A methionine in a proline-rich loop lay at the heart of the binding site on the target, a beta-hydroxyacyl-ACP dehydratase from a marine metagenome. The binder was a nanobody. All structures and outcomes here were computed, and no laboratory measurement of affinity supports them.

Target sequence: MKDRSLNIDEIMEYLEITPPFLMIDYVERLIPGKSCYAIKRLKKDDWFFKCHLEREKLMPGALQIEAMLQTLVLAIYTIQGHEGKLSYVTDISTKLLSSISPDSQLDIYADLLSYKRGVAKGVVKTMVGNVKVCQGEFTLISPHDMPLPKTS

Starting nanobody: QVQLVESGGGLVQAGGSLRLSCAASGRTSSINIVGWFRQAPGKERESVAAIIWGLGITHYADSVKGRFTISRDNSKNTVYLQMNSLKPEDTAVYYCAAVVQSSSGGVEVDDYWGQGTQVTVSS

Modelled complex:
Amino acid sequence: MKDRSLNIDEIMEYLEITPPFLMIDYVERLIPGKSCYAIKRLKKDDWFFKCHLEREKLMPGALQIEAMLQTLVLAIYTIQGHEGKLSYVTDISTKLLSSISPDSQLDIYADLLSYKRGVAKGVVKTMVGNVKVCQGEFTLISPHDMPLPKTS
Amino acid sequence: QVQLVESGGGLVQAGGSLRLSCAASGRTSSINIVGWFRQAPGKERESVAAIIWGLGITHYADSVKGRFTISRDNSKNTVYLQMNSLKPEDTAVYYCAAVVQSSSGGVEVDDYWGQGTQVTVSS
Repeated sequence: MKDRSLNIDEIMEYLEITPPFLMIDYVERLIPGKSCYAIKRLKKDDWFFKCHLEREKLMPGALQIEAMLQTLVLAIYTIQGHEGKLSYVTDISTKLLSSISPDSQLDIYADLLSYKRGVAKGVVKTMVGNVKVCQGEFTLISPHDMPLPKTS
Repeated sequence: QVQLVESGGGLVQAGGSLRLSCAASGRTSSINIVGWFRQAPGKERESVAAIIWGLGITHYADSVKGRFTISRDNSKNTVYLQMNSLKPEDTAVYYCAAVVQSSSGGVEVDDYWGQGTQVTVSS
């Protein structure tokens, strides 16, 4: 397997997601079709700290989930032959285990467990230091990859 | 387990229309995606159209875009293929198939196929 890193421009090109909804700063290590390790560095002046429960100063749980999903999607969209094709999330199951404050670095580890017959299944965890702060299980569907019939 | 039953095939003149139905029963809440496929004599089975069960997002083969529409009736567990402007080259046995979350859990999915319905387009 050939490891890659991705800068923010490459991430935006693969995901077709831009700021402010983009939740990933760069990819440290990517193995297409297998895994993605991404980094998000939170700052005190990030937009969501100003408009989501401002007195709490915590990263919104929905955006924690979005960051995990974007990281998993990079492991899918970088597969050779997936160019110009989309996968659609159909199931999200997550646990938010610890609050995430400003100035934290998120280390986001996605593993693509299966991608067969147009159905992708993966798991993601987010670490702050040595603490797992959230995790999720995701199902995505690629209608263009629907399986071919078995030969008799 | 999911069972799929196709109906609506038949003989039609070129330029005509047919509507195929694929009725699903069993573990329908576990269906991820449903597709229509076709196989003409002496040819390999090919994808025609697909629909994501819950989201309703569709995909079409280039040869049928603009003429065929796949849809789902949310209340009936039934997927349809509306075929307009039919051509003799659309003659084939049409199959529906579903990709379903395995009942054993984990990451596995299972394929289920209908028995097929013949569509014949005469010139």

The target's Met146 was surrounded by the nanobody's Ile33, Phe37 and Val99, while CDR3 reached toward the target's basic Lys116, Arg117 and Lys121. Each step mutated the template, the best design so far, and was compared with it.

The first step changed Val34 to Arg and Gly35 to Asn, CDR1 positions that only grazed target Met146. The variant ranked lower. It had no reliable pose, but larger polar groups may have been unwelcome beside the methionine.

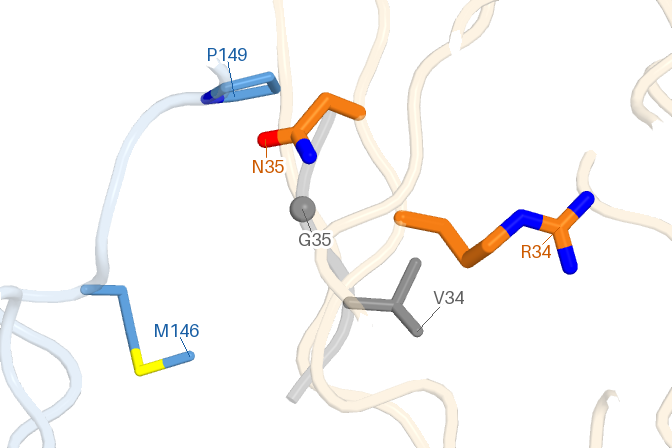
Val34 to Arg and Gly35 to Asn near target Met146 and Pro149, with old side chains gray, new ones orange and target residues blue. These views use one predicted model apiece and draw its polar contacts as dashes; the discussion ignores those that don't recur across predictions.

Next came Ile57 to Met in CDR2 and Gln101 to Tyr in CDR3. The isoleucine had rested on target Tyr88, and the glutamine had hydrogen-bonded to target Lys121. The pair was predicted to weaken binding greatly. No dependable structure emerged, and either replacement could have fitted poorly.

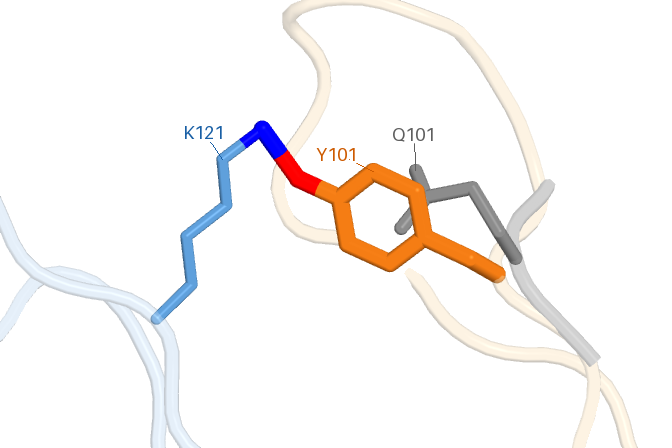
Gln101 to Tyr beside target Lys121.

The third step combined Gly35 to Leu, at the fringe of target Met146, with Asp111 to Arg in CDR3, where the aspartate formed a salt bridge with target Arg117. By the model, this variant was far less likely to bind. Its placement was uncertain; repulsion between arginines and crowding by the leucine were both plausible causes.

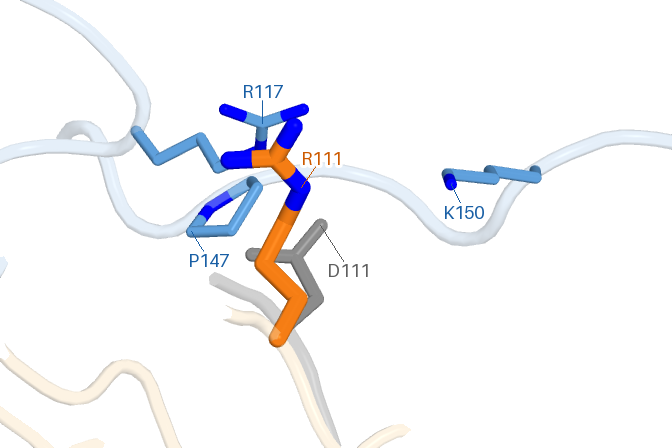
Asp111 to Arg, overlaid on the template's pose, with target Arg117, Pro147 and Lys150.

Ile57 to Pro and Val109 to Ile altered the CDR2 contact with target Tyr88 and the CDR3 contact with target Val119. The result ranked far lower. Its contacts could not be assigned, though proline may have distorted CDR2, or isoleucine crowded its neighbors.

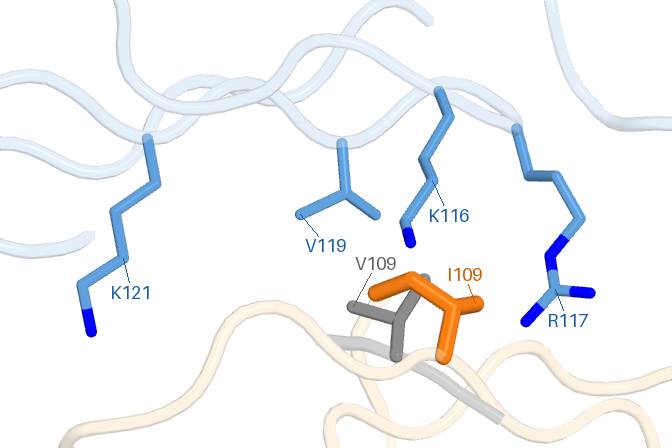
Val109 to Ile among target Lys116, Arg117, Val119 and Lys121.

Val34 to Ser, near target Met146, was paired with Gln101 to Thr, at the hydrogen bond to target Lys121. The combination was predicted to be neutral and was not kept. Ser34 still grazed the methionine, Thr101 lay against the lysine, and small adjustments elsewhere included binder Ala50 meeting target Pro143. The hydrogen bond thus seemed replaceable.

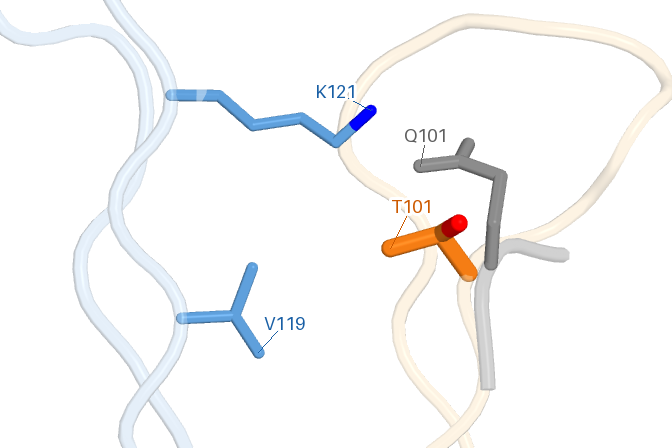
Gln101 to Thr with target Val119 and Lys121.

The sixth step changed Asn32 to Phe, where CDR1 touched target Val119 and Ile141, and Gln101 to Lys, opposite target Lys121. Predicted binding diminished. Without a trustworthy pose, the bulk of the ring and repulsion between lysines remained competing explanations.

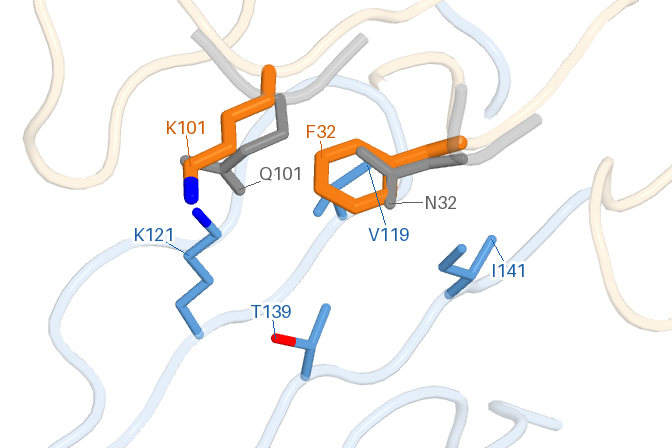
Asn32 to Phe and Gln101 to Lys with target Val119, Lys121, Thr139 and Ile141.

Asp111 to Glu lengthened the acid paired with target Arg117. The ranking hardly moved, and the template stayed. The salt bridge survived, suggesting room for the longer side chain, although framework Phe37 and Arg45 lost contact with target Pro149.

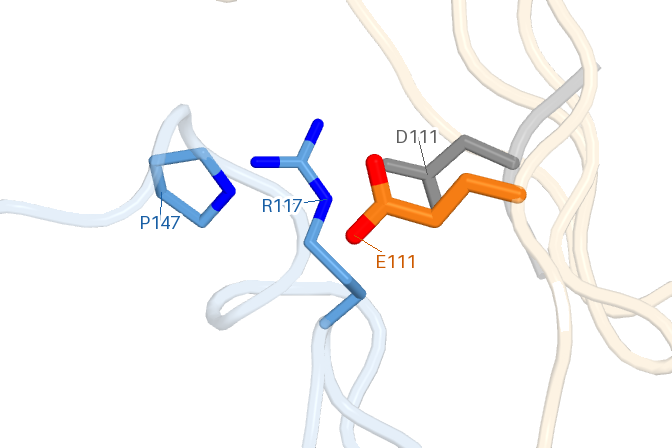
Asp111 to Glu beside target Arg117 and Pro147.

Gly106 to Pro replaced a CDR3 residue that only brushed target Lys121. It was predicted to be neutral and was set aside. The proline remained peripheral, which probably explained the tolerance. Binder Val107 gained a backbone hydrogen bond to target Ser114 and binder Val109 reached target Lys116, while framework Phe37 left target Pro149.

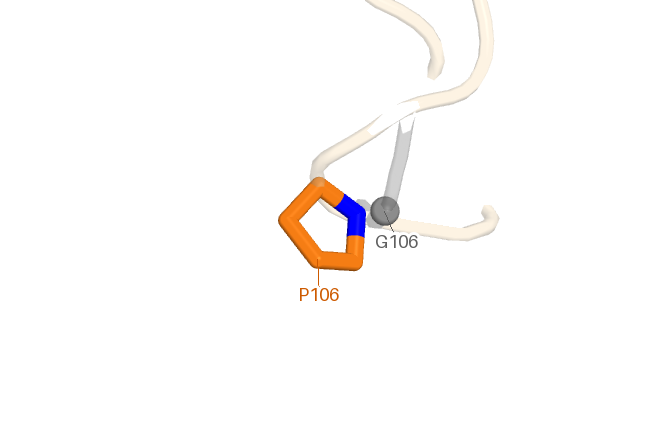
Gly106 to Pro, with no target residue near enough to be drawn.

The ninth step made two CDR3 mutations, Val99 to Ala and Val109 to Met. The first valine had touched target Arg117, Met146 and Pro147, and the second target Val119. Together the mutations were predicted to be deleterious. The complex was poorly defined; alanine may have left a gap, or methionine may have been too long.

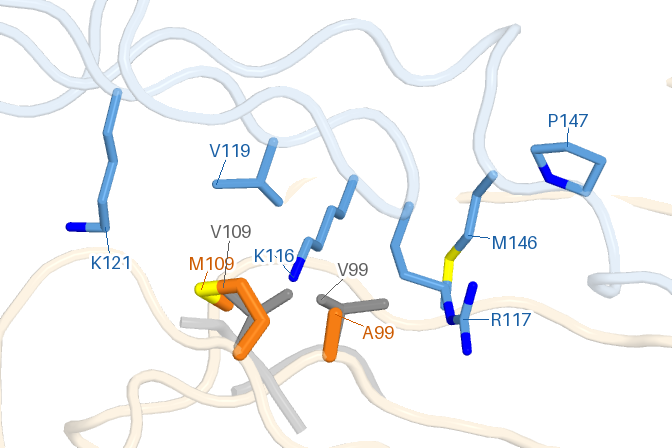
Val99 to Ala and Val109 to Met with target residues including Arg117, Val119, Met146 and Pro147.

Val109 to Asp put a charge at the same contact with target Val119. This variant ranked lower. Asp109 formed a salt bridge with target Lys116 and a backbone hydrogen bond to target Arg117, but no longer covered the valine. Binder Val107 also left target Leu113 and Ser114, and binder Gln101 lost its hydrogen bond. The new polar bonds apparently did not repay the disturbed packing.

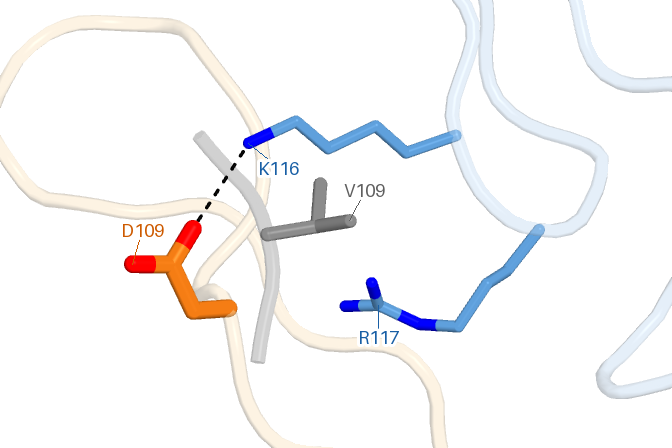
Val109 to Asp near target Lys116 and Arg117, with the old binder overlaid on the new pose.

Ala50 to Met and Ile52 to Met followed in CDR2. The alanine had scarcely reached target Pro143 and Met146, whereas the isoleucine sat against target Tyr88, Ile141 and Pro143. Predicted binding fell sharply. No pose was convincing, perhaps because two long side chains overfilled the space or because the isoleucine's branched shape was needed.

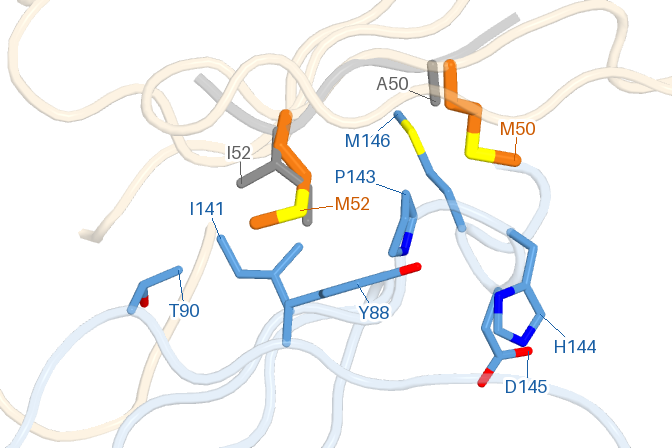
Ala50 to Met and Ile52 to Met with target residues including Tyr88, Ile141, Pro143 and Met146.

The twelfth step changed only Asn32 to Val, beside target Val119 and Ile141. The model judged the variant less likely to bind. Val32 kept just the isoleucine contact and, despite some gains elsewhere, binder Ile33 parted from target Pro143 and binder Gln101 lost its bond to target Lys121. A short side chain branched next to the backbone may have shifted the loops.

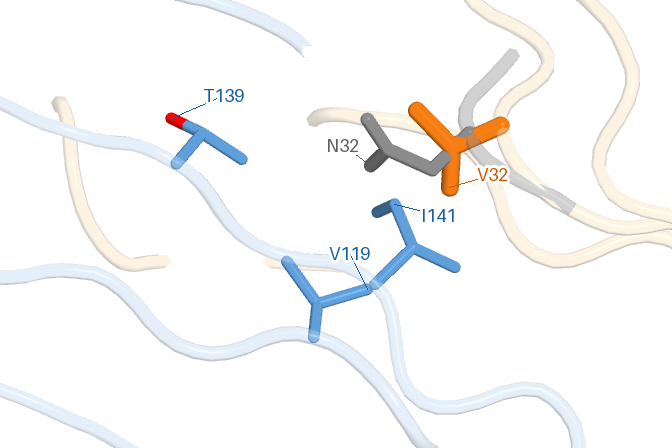
Asn32 to Val with target Val119, Thr139 and Ile141.

Asp111 to Ser removed the charge that paired with target Arg117. The design ranked about level with the template and was not adopted. Serine hydrogen-bonded to the arginine, so a neutral polar partner appeared sufficient.

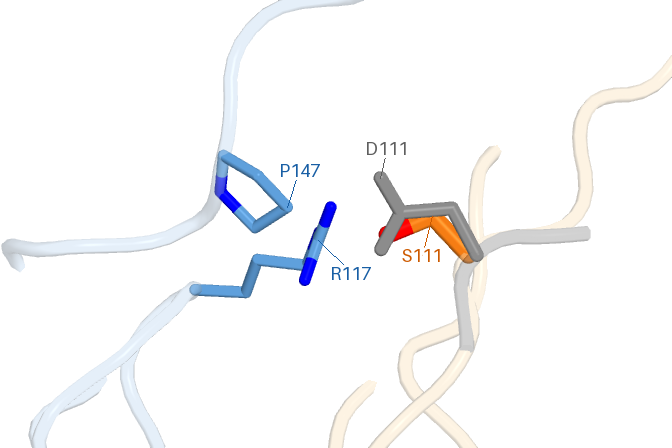
Asp111 to Ser beside target Arg117 and Pro147.

Asn32 to Leu, at target Val119 and Ile141, was combined with Ala50 to Val, at the edge of target Pro143 and Met146. The pair was predicted to strengthen binding, and the variant became the template. Leu32 touched only Val119 of its two former target partners, Val50 now packed against both loop residues, and binder Val109 gained contact with target Arg117. Valine plausibly filled a small gap that alanine had left, but neither mutation was tested alone.

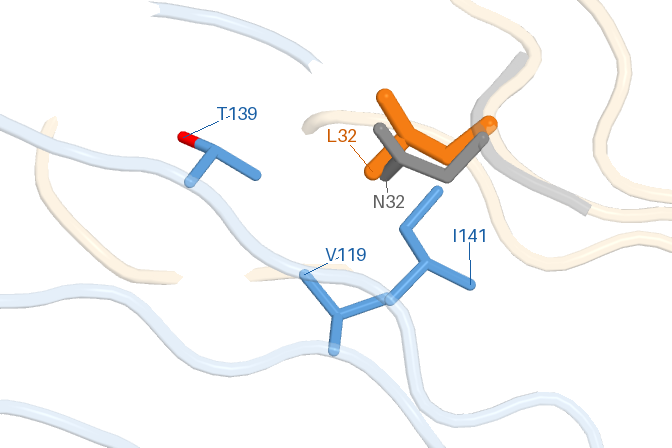
Asn32 to Leu with target Val119, Thr139 and Ile141.

On this template, Gly54 to Ser changed a CDR2 residue with no consistent target contact. The variant ranked higher and was carried forward. Ser54 merely skimmed target Thr90, so the contacts did not explain the gain.

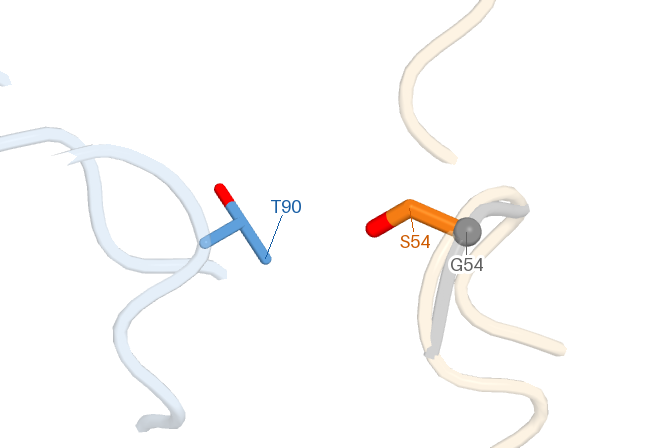
Gly54 to Ser near target Thr90.

Ile33 to Leu and Val34 to Met were then made in CDR1. The isoleucine had lain against target Ile141, Pro143 and Met146, and the valine had grazed that methionine. The mutations were predicted to boost binding and were retained. Leu33 kept target Ile141 and Met146 but lost the proline, while Met34 stayed marginal. These contacts offered no clear reason, and the two effects could not be separated.

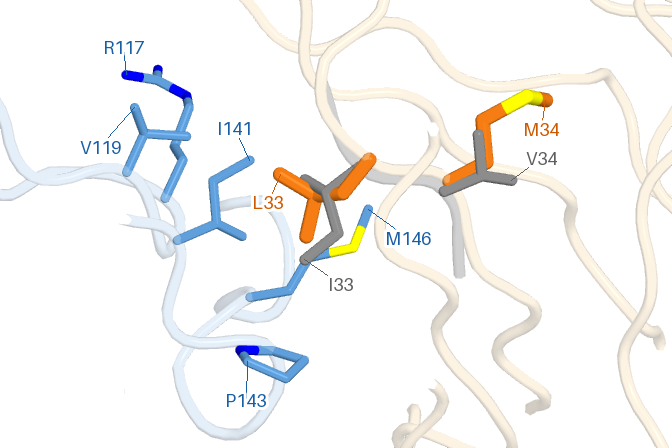
Ile33 to Leu and Val34 to Met with target Arg117, Val119, Ile141, Pro143 and Met146.

The best design therefore carried Leu32, Leu33, Met34, Val50 and Ser54. It ranked far higher than the starting nanobody, and its interface was predicted with moderate confidence.

Final nanobody: QVQLVESGGGLVQAGGSLRLSCAASGRTSSILLMGWFRQAPGKERESVAVIIWSLGITHYADSVKGRFTISRDNSKNTVYLQMNSLKPEDTAVYYCAAVVQSSSGGVEVDDYWGQGTQVTVSS

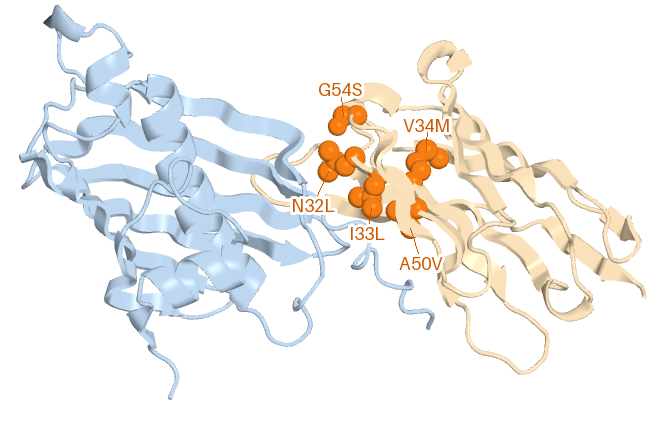
The final complex, with the target pale blue, the binder pale orange and side chains that differ from the start as orange spheres.

Overall, the predictions favored a close hydrophobic fit around target Ile141, Pro143 and Met146, supplied by binder Leu33, Phe37, Val50, Ile52 and Val99. Medium aliphatic side chains extended it, with binder Ile57 on target Tyr88 and binder Leu32 and Val109 on target Val119. Serine was preferred to glycine at binder position 54. Target Arg117 accepted an acid or serine at binder position 111, and target Lys121 accepted glutamine or threonine at position 101. The predictions disfavored Val32 and Asp109 in the binder. On the less certain evidence of paired mutations, they also argued against positive charges facing the basic residues, larger side chains at binder position 35, and replacement of binder Ile52, Ile57 or Val99.